Student: The target is a BED-type domain-containing protein from the mussel Dreissena polymorpha, possibly just one domain of it.

Target sequence: MKFLPVGYNTQDLEKQAKNKWRWQWLSECDSKGMKWTDWLKKIDVCGVAYCTFCGKTINYKSNGKKALKLHCEDGNHQKIANVVKTNSVSSILAI

Starting nanobody: QVQLVESGGGVVQAGGSLRLSCAASGSDSEIPLMAWYRQAPGNVRRLVAAIVILGGYTNYEDSVRGRFTISRDNAENTVSLQMNSLKPEDTAIYYCNVYYRRSGSSPILDSWGQGTQVTVSS

Predicted starting complex, target first:
């Protein structure tokens, strides 16, 4: 897979996508203030993005932006985001 | 089960430099994040630096920003912490931490190294 640069013209790539990629989605923040642009990348696959924090693809074909929002609020994603955003001692010391 | 080995700790005078290394081994797991934490005597373990392996996003504790650099070694699953302009307050046990996934939709798990002592004398 290849990460597409911000502003890349995705029209041909996304012709068959029900929900098309929008570069404006990178301007979002999650509920904790982490910018989507810090973890969200568009790849050269129709209807699919990539989360660099979780190391996995996100399929937004059916639900568009909502799929990305659900992903970033997921516990696994937030676990990684908390480490890279703030000084965290919580999960290890709570044991 | 990902296993971690830290190296590079030691004793150094204030103003000096050290380079810590952390090697991850033991499985074909995907590793999205590696980090360094430190713990001084009587204190809680705190994040020093973190790197997202793909994409290279980094974060640093404010007290080390500009002095420490976390980086990925091209020799795979190895992360280094370059520590410059060391101060006595940097004295601590430094722990490598990795977040990993065994396969596609598996939960994110984490693992810790045994720790390496860094002592900065004035």
């Amino acid at each position: 897979m290849k990460f597409l640069p911000v502003g890349y013209n995705t029209q041909d790539l996304e012709k068959q996508a029900k929900n098309k990629w929008r570069w404006q989605w990178l301007s979002e923040c999650d509920s904790k203030g982490m910018k989507w642009t810090d973890w969200l990348k568009k790849i050269d696959v129709c209807g699919v993005a990539y989360c660099t924090f979780c190391g996995k693809t996100i399929n937004y074909k059916s639900n568009g932006k909502k799929a990305l929002k659900l992903h970033c609020e997921d516990g696994n994603h937030q676990k990684i985001a908390n480490v890279v955003k703030t000084n965290s001692v919580s999960s290890i010391l709570a044991i | 089960q990902v296993q971690l080995v830290e190296s590079g700790g030691g004793v150094v005078q204030a103003g000096g430099s050290l380079r810590l290394s952390c090697a991850a081994s033991g499985s074909d797991s995907e590793i999205p994040l590696m980090a360094w934490y430190r713990q001084a005597p009587g204190n809680v373990r705190r994040l020093v630096a973190a790197i997202v392996i793909l994409g290279g996003y980094t974060n640093y504790e404010d007290s080390v920003r500009g002095r420490f650099t976390i980086s990925r070694d091209n020799a795979e699953n190895t992360v280094s912490l370059q520590m410059n302009s060391l101060k006595p307050e940097d004295t601590a046990i430094y722990y490598c931490n990795v977040y990993y996934r065994r396969s596609g939709s598996s939960p994110i798990l984490d693992s810790w190294g045994q720790g390496t002592q860094v002592t900065v004398s004035s």

How does the binder sit?

Tutor: Everything here, structures and binding outcomes alike, is predicted by computer rather than measured. Numbering runs sequentially along each chain, not by an antibody scheme.

The binder's L33 in CDR1, L47 in the framework and Y99 in CDR3 lie against a helical stretch of the target that includes I80 and V83. In CDR2, V52, L54 and Y57 cover a patch formed by the target's F3, Y50, T52 and F53, while N59 hydrogen-bonds to the backbone of target V84. Binder P32 and R101 meet target C54, and binder I108 meets target N76 and K79. Each candidate is compared with the parent, the best design so far.

Student: Gain, loss or no change from V52L, Y57R and R101K together?

Tutor: No change is predicted. Binder R57 forms a salt bridge with target D38, which tyrosine only rested against. L52 trades target T52 for V84, and K101 keeps the bond to the target's C54 backbone. The pose shifts too, so gains and losses may cancel.

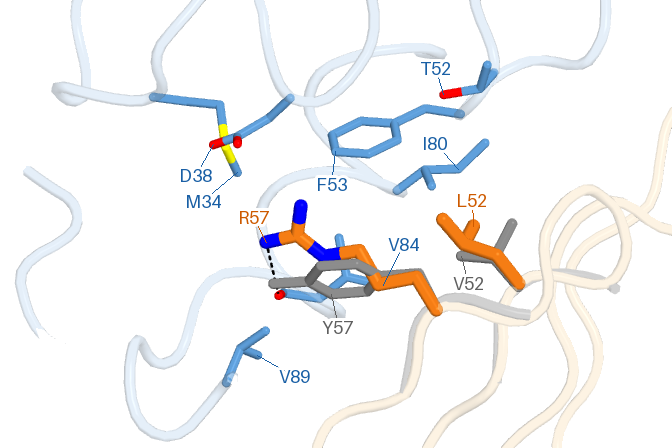
Y57R and V52L near target D38, F53 and V84, with the old binder laid onto the new pose, old side chains gray, new ones orange and target residues blue. Only one of the repeated predictions is pictured each time, with dashes for its possible hydrogen bonds; the discussion ignores those that don't recur across predictions.

Student: Tell me whether Y57F alone affects binding.

Tutor: It doesn't appear to in the model. Phenylalanine touches the same target residues, D38, F53 and V84, so the tyrosine hydroxyl seems dispensable.

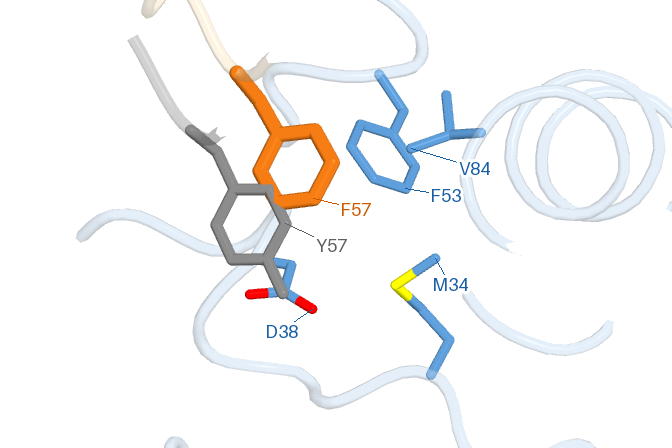
Y57F beside target M34, D38, F53 and V84.

Student: Would the R101L candidate bind less well than the parent?

Tutor: No, it is predicted to bind about as well. Leucine gives up the hydrogen bond to the target's C54 backbone and only grazes N76. Binder P32 and I108 pick up contacts with the target helix, which may compensate.

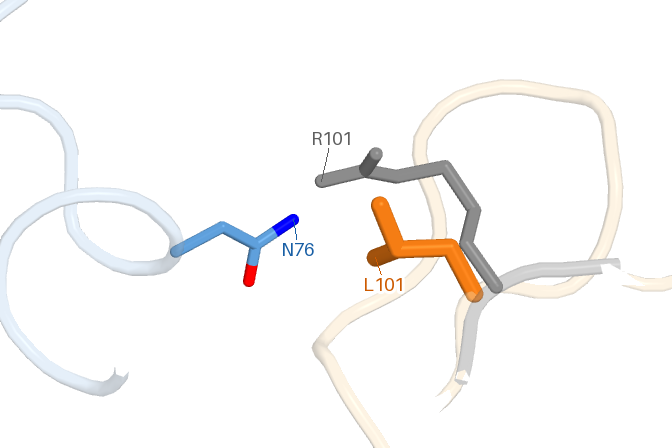
R101L near target N76, with the old binder laid onto the new pose.

Student: What does N59G do to affinity?

Tutor: It reduces predicted affinity. Asparagine both rests on target V84 and bonds to its backbone, and glycine has no side chain for either job. The candidate has no reliable pose, so that explanation is inferred from the parent.

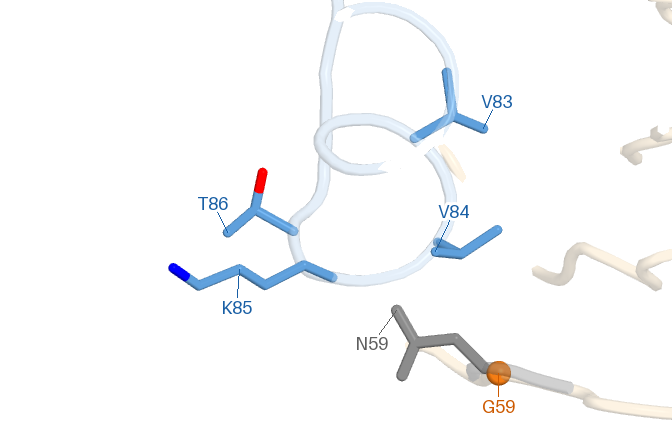
N59G on the parent's pose, near target V83, V84 and K85.

Student: What is the expected effect of V52I, Y99A and D110Y?

Tutor: They are expected to diminish binding greatly, and no dependable pose emerges. Alanine removes the ring lying on target K79, I80 and V83. But isoleucine also adds bulk beside target T52 and F53, and tyrosine replaces an aspartate that has no steady contact, so the blame can't be assigned.

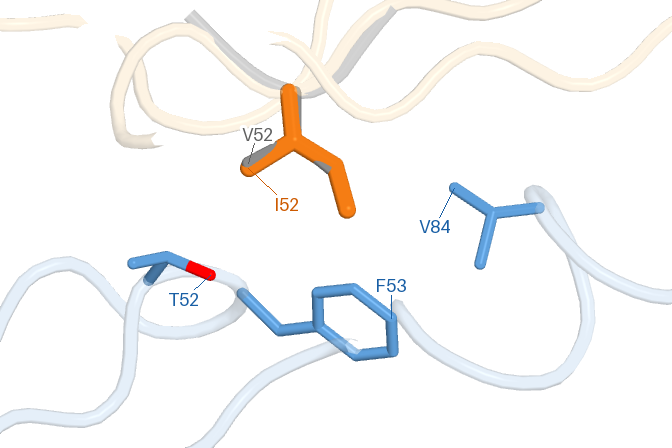
V52I on the parent's pose, near target T52, F53 and V84.

Student: Is L54D a gain, a loss or neither?

Tutor: Neither, by prediction. Leucine lies against target F3 and Y50, whereas aspartate loses F3 but hydrogen-bonds to Y50. Binder CDR3 also gains backbone bonds to target K56 and N76. This position seems to accept either a greasy or a polar partner for Y50.

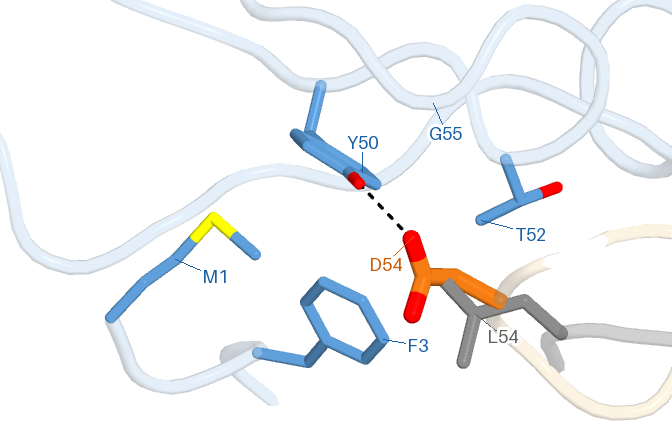
L54D beside target F3, Y50 and T52.

Student: Does N59M affect binding?

Tutor: It seems to: predicted binding weakens, and the pose becomes uncertain. Methionine could offer target V84 a hydrophobic surface, but it lacks the amide that bonds to the backbone there.

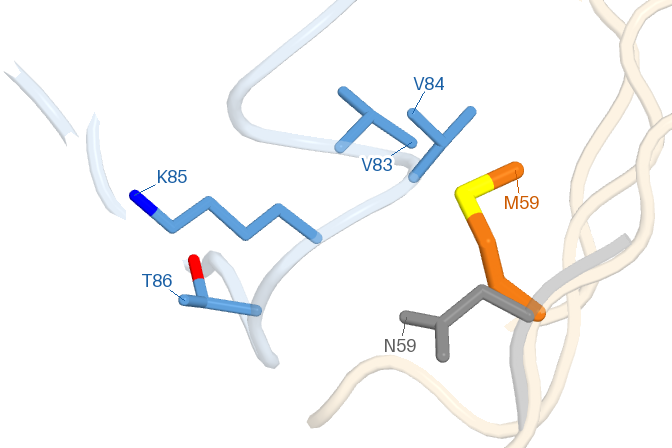
N59M on the parent's pose, near target V83, V84 and K85.

Student: Would L33G, A50K and Y57L together bind less well than the parent?

Tutor: Yes, far less well in the prediction, with no settled pose. Glycine removes the leucine covering target I80 and V83. Lysine puts a long, charged chain where alanine just brushes target V83 and V84, and leucine replaces the ring near D38. This candidate can't separate their effects.

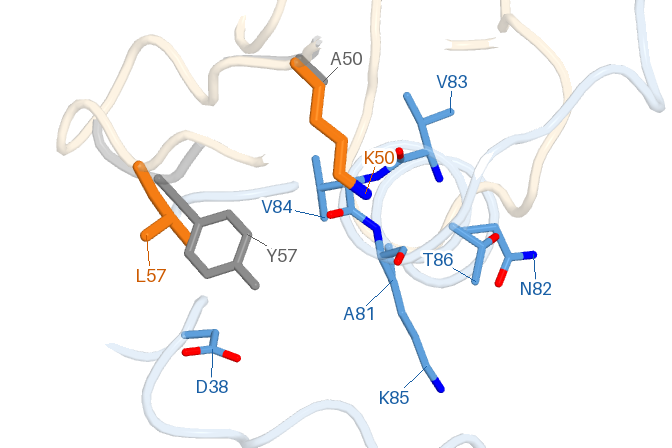
Y57L and A50K on the parent's pose, near target D38, V83 and V84.

Student: What happens to affinity with N59W?

Tutor: Predicted affinity falls, and the model can't place the binder with confidence. Tryptophan is far bulkier than asparagine and probably can't reproduce its bond to the target's V84 backbone.

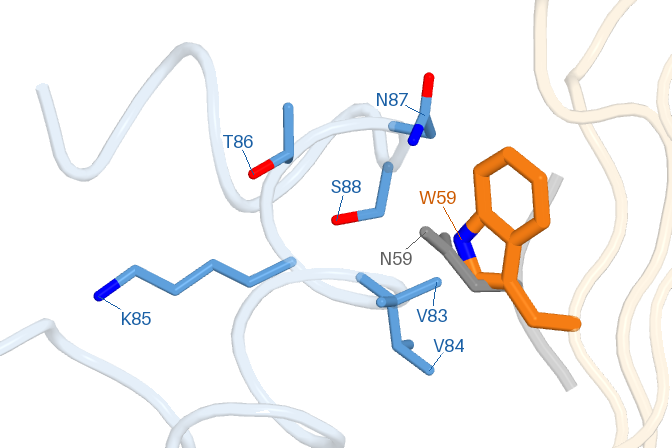
N59W near target V83, V84, K85 and T86.

Student: Briefly, what should I expect from N59T, Y99K and I108T?

Tutor: Expect much weaker binding, with no trustworthy pose. Binder T59 has less reach toward target V84, K99 brings a positive charge near target K79 and the hydrophobic I80 and V83, and T108 offers less surface to target N76. Any of these could contribute.

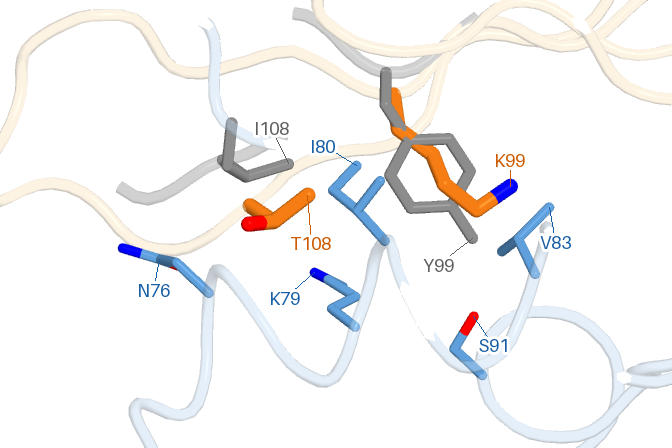
Y99K and I108T on the parent's pose, near target N76, K79, I80 and V83.

Student: Gain, loss or no change from P107D?

Tutor: A predicted gain, so this becomes the parent. Like proline, aspartate only skims target N76, so direct contact doesn't explain it. Nearby, the backbone of binder S106 now bonds to N76, and I108 settles against target K79. Removing proline's constraint may let CDR3 seat better. Elsewhere, binder P32 gains contact with target F53 and Y57 loses it.

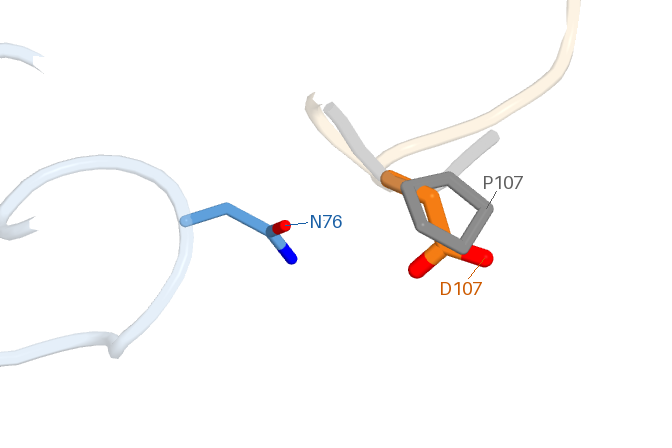
P107D beside target N76.

Student: Tell me whether N59W affects binding in this new parent.

Tutor: It seems to: modelled binding weakens sharply, and the pose is unresolved. Here asparagine bonds to the backbone of target V83 and K85 while resting on V84. Glycine, methionine and tryptophan all fare worse, which suggests that a compact hydrogen-bonding side chain matters.

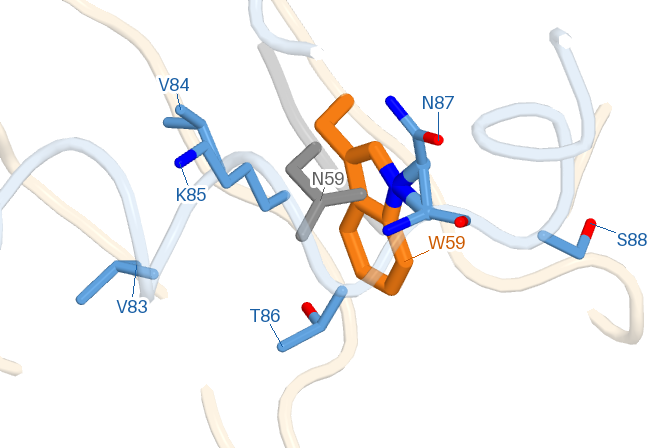
N59W in the P107D background, near target V83, V84 and K85.

Student: Would Y99V bind less well than the parent?

Tutor: Yes, it is predicted to bind far less well. Valine keeps target I80 and touches I92, but loses K79 and V83. New contacts with target S91 appear, while binder L33 leaves I80, R101 loses its bond to C54, and I108 loses its bond to N76. The large ring seems to support the surrounding interface.

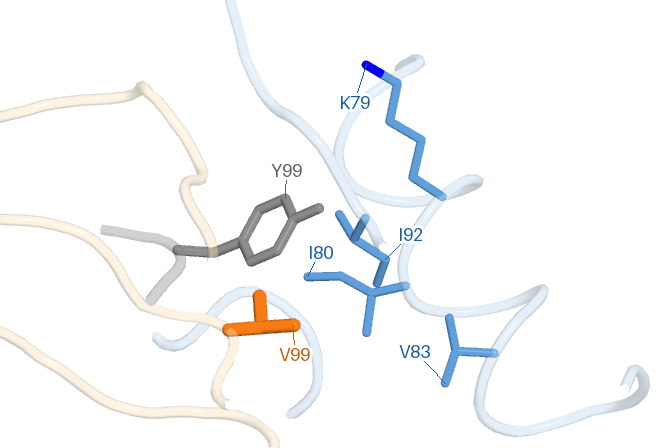
Y99V among target K79, I80, V83 and I92.

Student: What does Y57L do to affinity by itself?

Tutor: It raises predicted affinity and is carried forward. Leucine keeps target D38 and V84 and regains F53, so a smaller, nonaromatic side chain may fit this space better. That also suggests the earlier loss with L33G and A50K comes from one or both of those edits, though the parent differs.

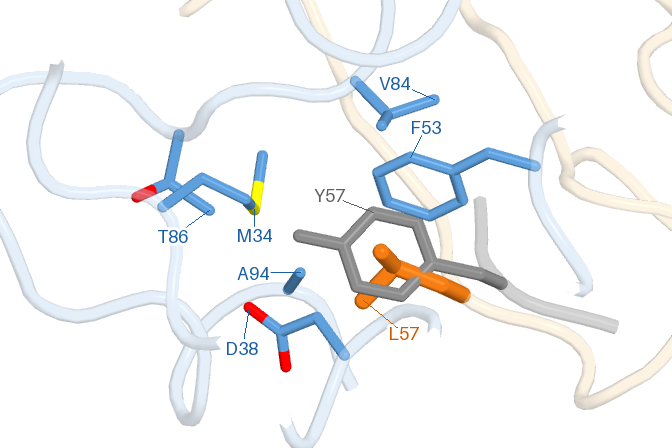
Y57L among target M34, D38, F53 and V84.

Student: What is the expected effect of P32N, S106D and D110E?

Tutor: They are expected to enhance binding, and all three join the parent. Where proline only lies against target F53 and C54, asparagine hydrogen-bonds to their backbone. Binder D106 keeps the backbone bond to target N76 and adds a salt bridge with K56. E110, like the aspartate it replaces, has no steady contact, and binder V52 lets go of target T52. The new polar links are plausible causes, but no edit is isolated.

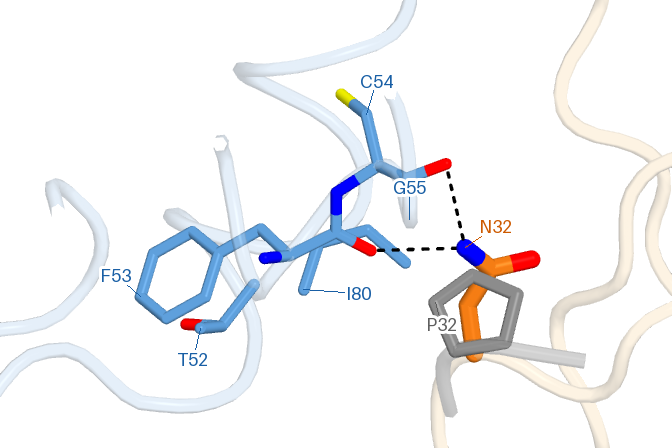
P32N beside target F53, C54 and G55.

Student: Does L57V bring a gain, a loss or no change?

Tutor: No change in predicted binding, so leucine stays. Valine still touches target D38 and V84 but no longer reaches F53. That contact alone therefore seems unlikely to explain leucine's advantage over tyrosine, and compact size may matter more.

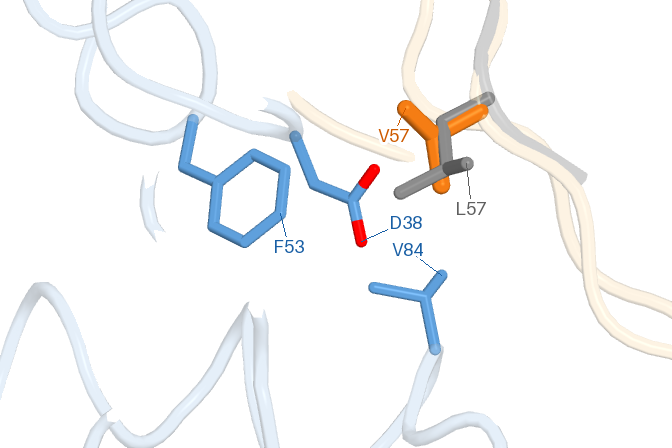
L57V beside target D38, F53 and V84.

Student: Tell me whether D107E affects binding.

Tutor: It doesn't appear to in the prediction, so aspartate stays. Both acids barely reach target N76. That fits a benefit from losing proline or adding negative charge, without any precise side-chain contact.

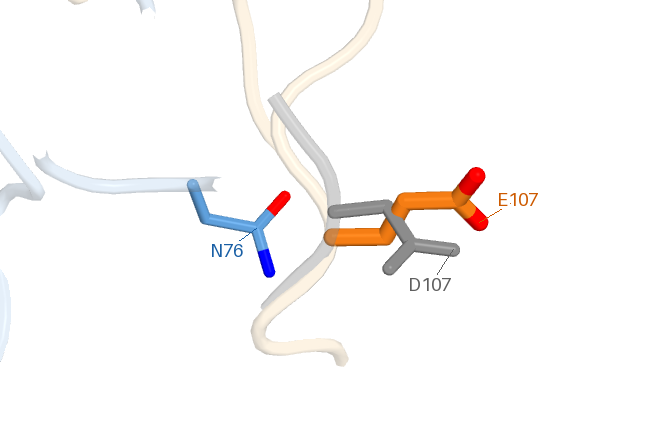
D107E beside target N76.

Student: Would Y99R bind less well than the parent?

Tutor: Yes, the prediction is far weaker, with no convincing pose. In the parent, tyrosine covers target I80 and V83. Arginine is large but charged and flexible, and probably a poor substitute on that hydrophobic surface.

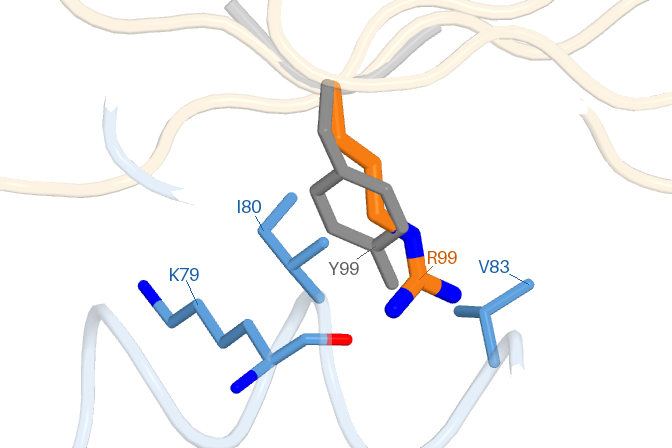
Y99R on the parent's pose, near target K79, I80 and V83.

Student: Which design comes out best overall?

Tutor: The one carrying P32N, Y57L, S106D, P107D and D110E. It is predicted to bind far better than the start, with a confidently modelled interface.

Final sequence: QVQLVESGGGVVQAGGSLRLSCAASGSDSEINLMAWYRQAPGNVRRLVAAIVILGGLTNYEDSVRGRFTISRDNAENTVSLQMNSLKPEDTAIYYCNVYYRRSGSDDILESWGQGTQVTVSS

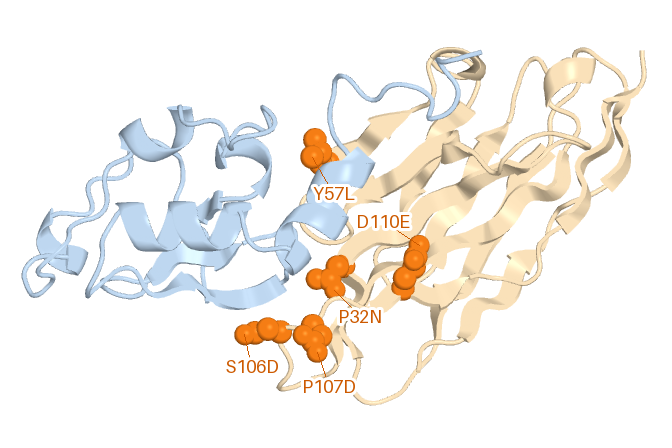
The final complex, with the target pale blue, the binder pale orange and side chains that differ from the start as orange spheres.

Student: So what does this target want from a binder?

Tutor: The predictions favor hydrophobic cover for the target's I80, V83, V84 and F53, with polar links around it. On the binder, keep tyrosine at 99 and asparagine at 59, since every candidate that replaces either fares worse. Position 57 suits a compact aliphatic residue such as leucine or valine. L33, L47 and V52 complete the hydrophobic cover, though none is tested alone.

Around that core, the predictions favor an acid over proline at binder position 107. As a set with D110E, they also favor N32 against the target's F53 and C54 backbone and D106 opposite target K56. Binder positions 54 and 101 tolerate the replacements tried.

Avoid small or positively charged residues at 99, glycine or large hydrophobic residues at 59, and the combination of L33G and A50K. And don't count on a new salt bridge or hydrogen bond alone, since the candidates carrying R57 and D54 each gain one with no predicted improvement in binding.